# Mutations in a minibinder against an oomycete DUF4219 domain-containing protein

The target is a DUF4219 domain-containing protein from Oomycota.

Target sequence: MSFNASNYTSWKMRVQSRLEAKGLWRIVTLRERPPHRAPRHIEDEFWQRESQAKAFLLETLDIVISVGMKQYAYEILEYLAQTYESKNWRNLIALREQFISLKYVDGEEMTPHLNRLKLLADKLGRQNRHIDDQEQVCQLLTSLPASWNQF

Starting binder sequence: SPPPSSPKSRFLRNPSLIRFAEAFAELFRDADDDDDDDDERLKRRLERAAREYGVPPRDAELFLAIFRAFDPDSAVDVLRRYLGRPQ

All structures and outcomes described here are computational predictions, assessed at the binding interface rather than measured.

## Round 1: R58Q

R58Q probably causes a large impairment in predicted binding. In the starting design, which is the current lead, R58 on binder helix 4 hydrogen-bonds to the backbone of target S147 and lies against target W148. The variant cannot be placed reliably on the target. Glutamine can also donate hydrogen bonds, but may be too short to make both contacts.

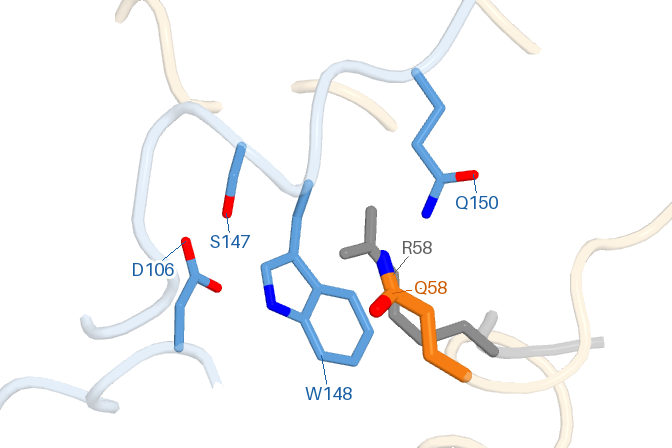
R58Q near target D106, S147, W148 and Q150, with the old side chain in gray, the new one in orange and target residues in blue. Only one of the repeated predictions is pictured each time, with dashes for its possible hydrogen bonds; some don't hold up in repeat predictions, and the text doesn't count them.

## Round 2: R58Y

The modelled interaction between the target and the R58Y variant suffers greatly, and the current lead stays. No dependable binding mode emerges. Tyrosine could in principle stack against target W148, but it lacks the flexible, charged tip with which arginine reaches the target backbone, so a ring appears to be no substitute.

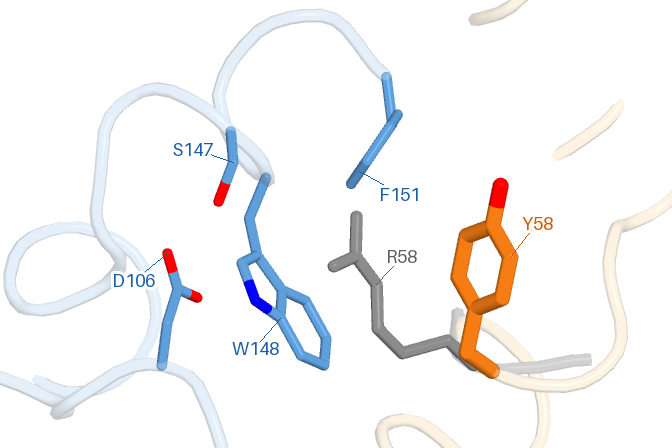
R58Y near target D106, S147, W148 and F151.

## Round 3: L79Y+Y82I

With L79Y+Y82I in place, the target is predicted to be engaged far worse than by the current lead, and neither mutation is kept. On binder helix 5, L79 contacts target L141, while Y82 covers target C138 and L141. The variant has no well-defined placement. Crowding at position 79 or loss of the ring at 82 could be responsible, but the two effects cannot be separated.

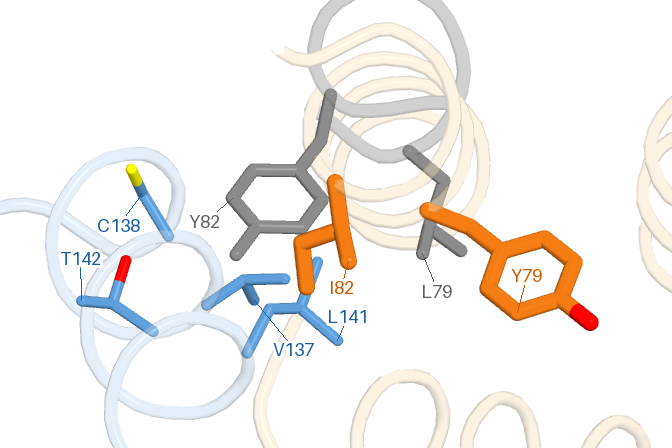
L79Y+Y82I, overlaid on the earlier pose, with target V137, C138, L141 and T142.

## Round 4: F70N

In the prediction, the F70N variant looks like a far worse binder than the current lead and is dropped. F70, in the binder loop between helices 4 and 5, nestles among target L114, K118, D133, Q136 and V137. With asparagine there, the complex becomes uncertain. A small polar amide presumably cannot cover the nonpolar surfaces that the phenyl ring buries.

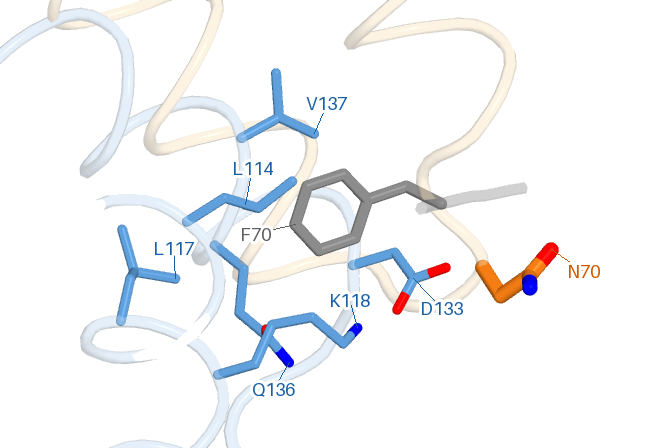
F70N, overlaid on the earlier pose, with target L114, L117, K118, D133, Q136 and V137.

## Round 5: P56R

P56R is probably a wash for predicted binding and is not carried forward. P56, in a binder loop, has no persistent contact with the target. Arginine adds a hydrogen bond to the backbone of target W148 and rests against target Q150, while binder D59 loses its contact with target F151. The gain and the loss may offset each other.

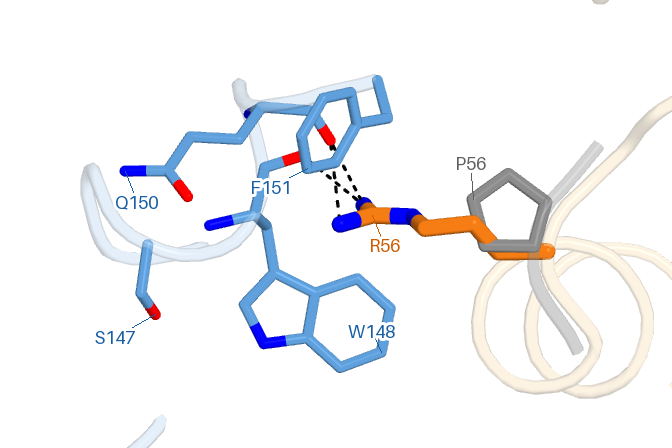
P56R near target S147, W148, Q150 and F151.

## Round 6: V78M

The computed interaction with the target is essentially unaffected by V78M, so valine stays. V78, on binder helix 5, meets target Q134, V137 and C138, and methionine meets the same residues, although binder I66 loses touch with target V137. The site seems to accommodate a longer, flexible hydrophobic chain without rewarding it.

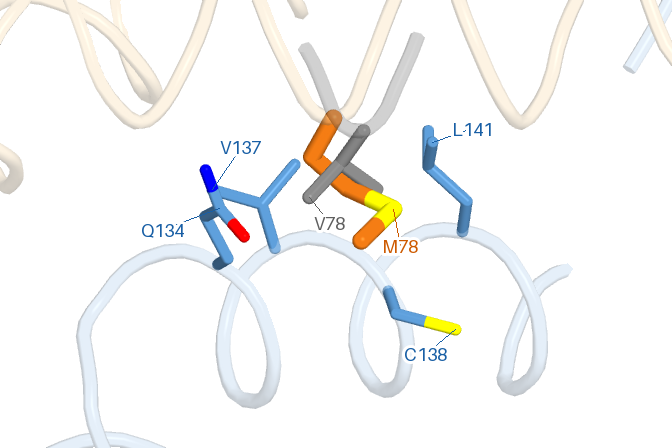
V78M near target Q134, V137, C138 and L141.

## Round 7: L62I

With L62I in place, the target is expected to be engaged much more poorly than by the current lead, which is retained. L62, on binder helix 4, sits in a hydrophobic patch formed by target M110, L140 and W148. The variant finds no reliable fit. Because the two side chains are isomers, shape is the likely cause: isoleucine branches closer to the backbone and may fill the patch badly.

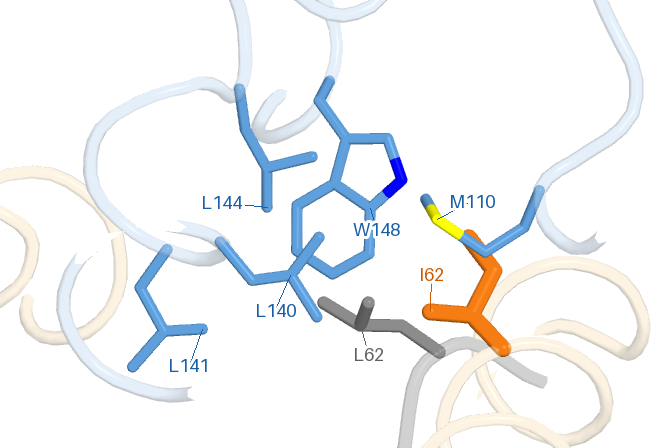
L62I near target M110, L140, L141, L144 and W148.

## Round 8: L79I

The L79I variant looks like a better binder than the current lead in the model, and replaces it. L79, on binder helix 5, rests against target L141, whereas isoleucine only grazes that residue. This lighter contact does not explain the gain. The same exchange that fared badly at binder position 62 is favored here.

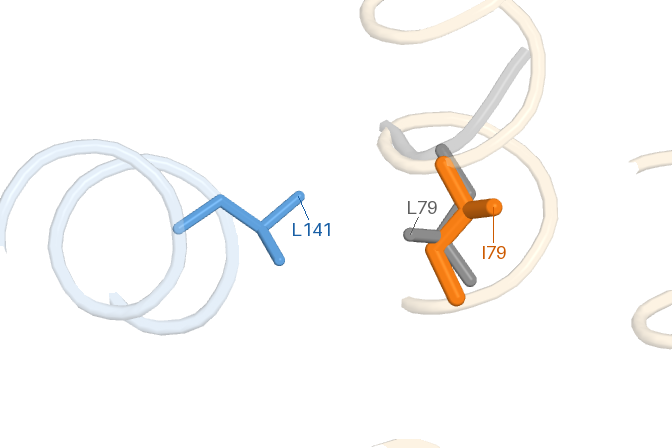
L79I beside target L141.

## Round 9: A65L+Y82H

A65L+Y82H is a probable improvement in predicted binding, and both mutations join L79I in the current lead. On binder helix 4, A65 only brushes target M110 and L114, while leucine makes firm contact with M110. On helix 5, histidine keeps the contacts with target L141 and F151 that Y82 makes at this stage. Binder D59 loses a hydrogen bond to target Q150. Fuller hydrophobic packing at position 65 is a plausible contributor, but neither mutation is tested alone.

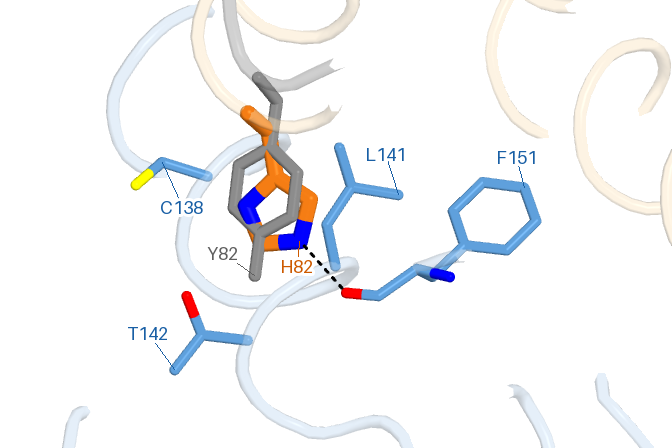
Y82H near target C138, L141, T142 and F151.

## Round 10: L83Y

The predicted interaction with the target benefits from L83Y, which is added to the current lead. L83, on binder helix 5, touches target F151, whereas tyrosine lies against target L141. Binder D59, L62 and F63 also lose contact with F151. Meanwhile R13, on binder helix 2, gains a hydrogen bond to the backbone of target W148 and contacts with target N149 and F151. The benefit may come from this rearrangement around the target's C-terminal residues as well as from the ring itself.

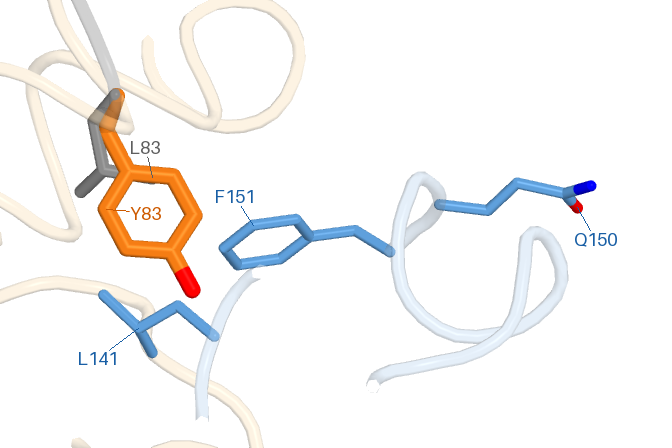
L83Y near target L141, Q150 and F151.

## Round 11: S74E+H82L

With S74E+H82L in place, modelled engagement of the target is far worse than with the current lead, and the pair is discarded. On binder helix 5, S74 skims target D133 and Q134, and H82 contacts target L141. The variant's position on the target is unresolved. Glutamate could be repelled by D133, or position 82 may need a ring, which would agree with round 3. Neither idea is tested separately.

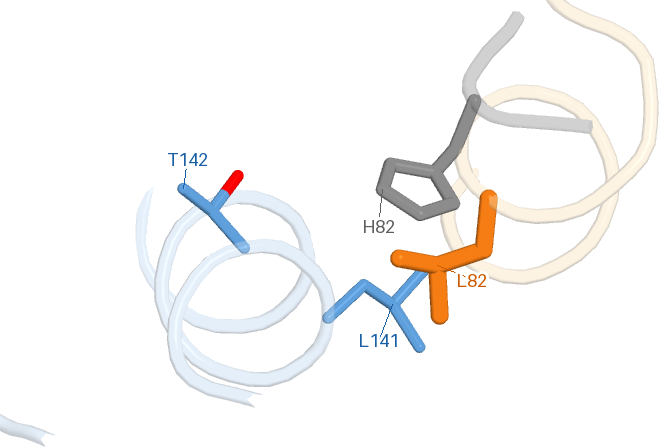
H82L, overlaid on the earlier pose, with target L141 and T142.

## Round 12: R58G+F70N

The R58G+F70N variant is predicted to be a much worse binder than the current lead and is not kept. No trustworthy complex forms. Glycine removes the binder side chain that reaches target S147 and W148, and may loosen helix 4. Asparagine removes the ring set among target L114, D133, Q136 and V137. F70N alone is very damaging in round 4, so the share due to R58G is unknown.

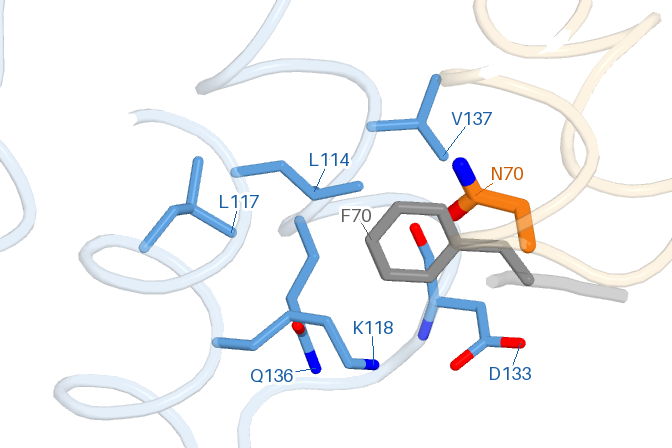
F70N, overlaid on the earlier pose, with target L114, L117, K118, D133, Q136 and V137.

## Round 13: F20L

F20L probably makes no net difference to computed binding, and the current lead stands. Neither side chain at this position on binder helix 2 consistently touches the target. Elsewhere, binder D59 regains target F151 and binder S74 settles against target D133 and Q134, while binder Y83 loses target L141. These indirect shifts appear to balance out.

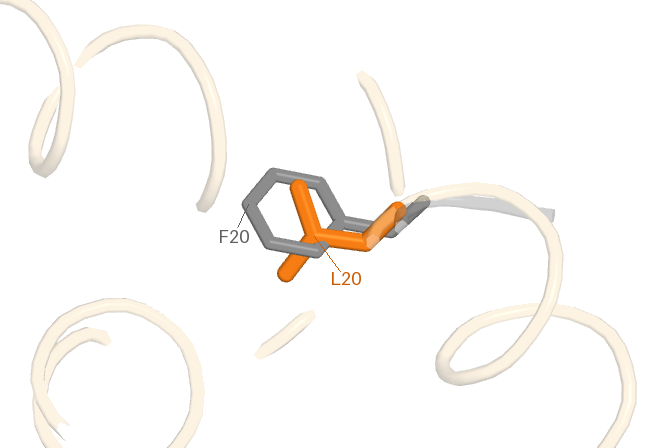
F20L, with no target residue close enough to be drawn.

## Round 14: S1G

The modelled interaction with the target is about the same with S1G, which is not adopted. Neither serine nor glycine at the binder's N-terminus makes lasting contact with the target, so removing the side chain probably costs the interface nothing.

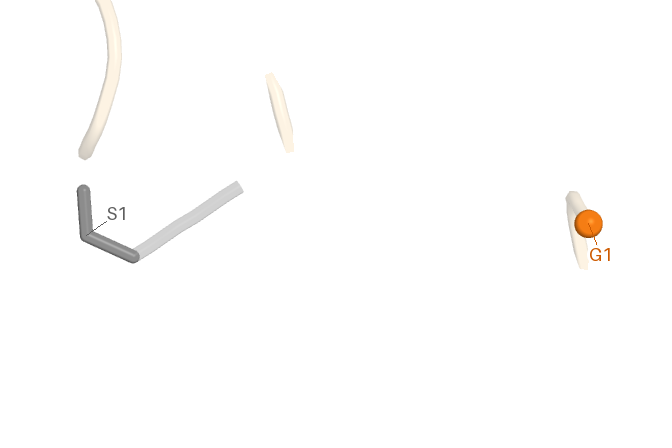
S1G, with the old binder overlaid on the new pose and no target residue close enough to be drawn.

## Round 15: V78W

With V78W in place, the target is predicted to be engaged far less well than by the current lead, and valine is kept. Binder V78 fits against target Q134, V137 and C138, but the variant cannot be positioned with confidence. Since methionine is tolerated here, the likely obstacle is the bulk and rigidity of the indole ring.

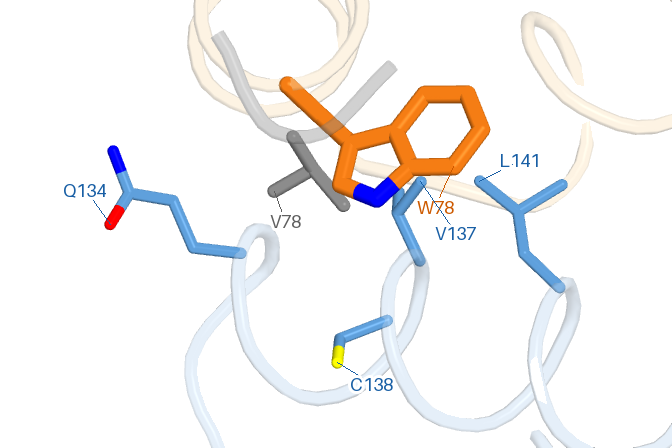
V78W, overlaid on the earlier pose, with target Q134, V137, C138 and L141.

## Round 16: F70V

As modelled, the F70V variant looks like a far worse binder than the current lead and is rejected. Valine in this binder loop preserves the contacts of F70 with target D133 and V137, but no longer reaches target L114 or Q136. Together with F70N, this suggests that the site needs the size and reach of the ring, and that hydrophobicity alone is insufficient.

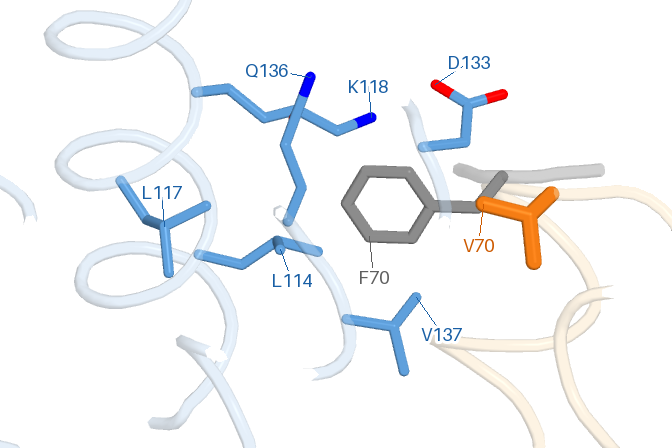
F70V near target L114, L117, K118, D133, Q136 and V137.

## Final design and target preferences

The best design carries L79I+A65L+Y82H+L83Y. It is predicted to bind far better than the starting design, and its interface is modelled with confidence.

Final binder sequence: SPPPSSPKSRFLRNPSLIRFAEAFAELFRDADDDDDDDDERLKRRLERAAREYGVPPRDAELFLLIFRAFDPDSAVDVIRRHYGRPQ

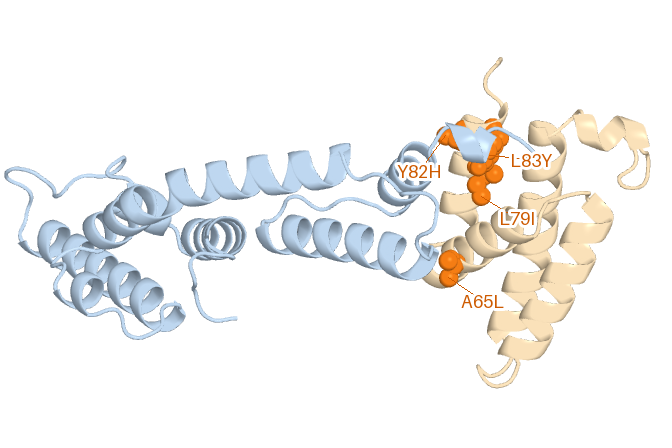
The final complex, with the target in pale blue, the binder in pale orange and side chains that differ from the start as orange spheres.

The predictions favor a binder that covers the target's hydrophobic helical surface with closely fitted side chains. Binder F70 spans target L114, D133, Q136 and V137, binder L62 fills the patch at target M110, L140 and W148, and binder R58 links to the backbone of target S147 while lying against W148. Every replacement tried at these positions fares far worse. Binder I66, against target V137 and L140, and the backbone hydrogen bond from binder D71 to target D133 also form part of the interface, though neither position is mutated.

Around this core, the predictions favor isoleucine at binder position 79, tyrosine at 83 against target L141, and leucine at 65 together with histidine at 82. Position 78 suits a modest or flexible hydrophobic residue such as valine or methionine. The changes they argue against are shrinking F70 or making it polar, replacing R58, putting isoleucine at 62 or a bulky ring at 78, and the pairs L79Y+Y82I and S74E+H82L, both of which remove the ring at position 82.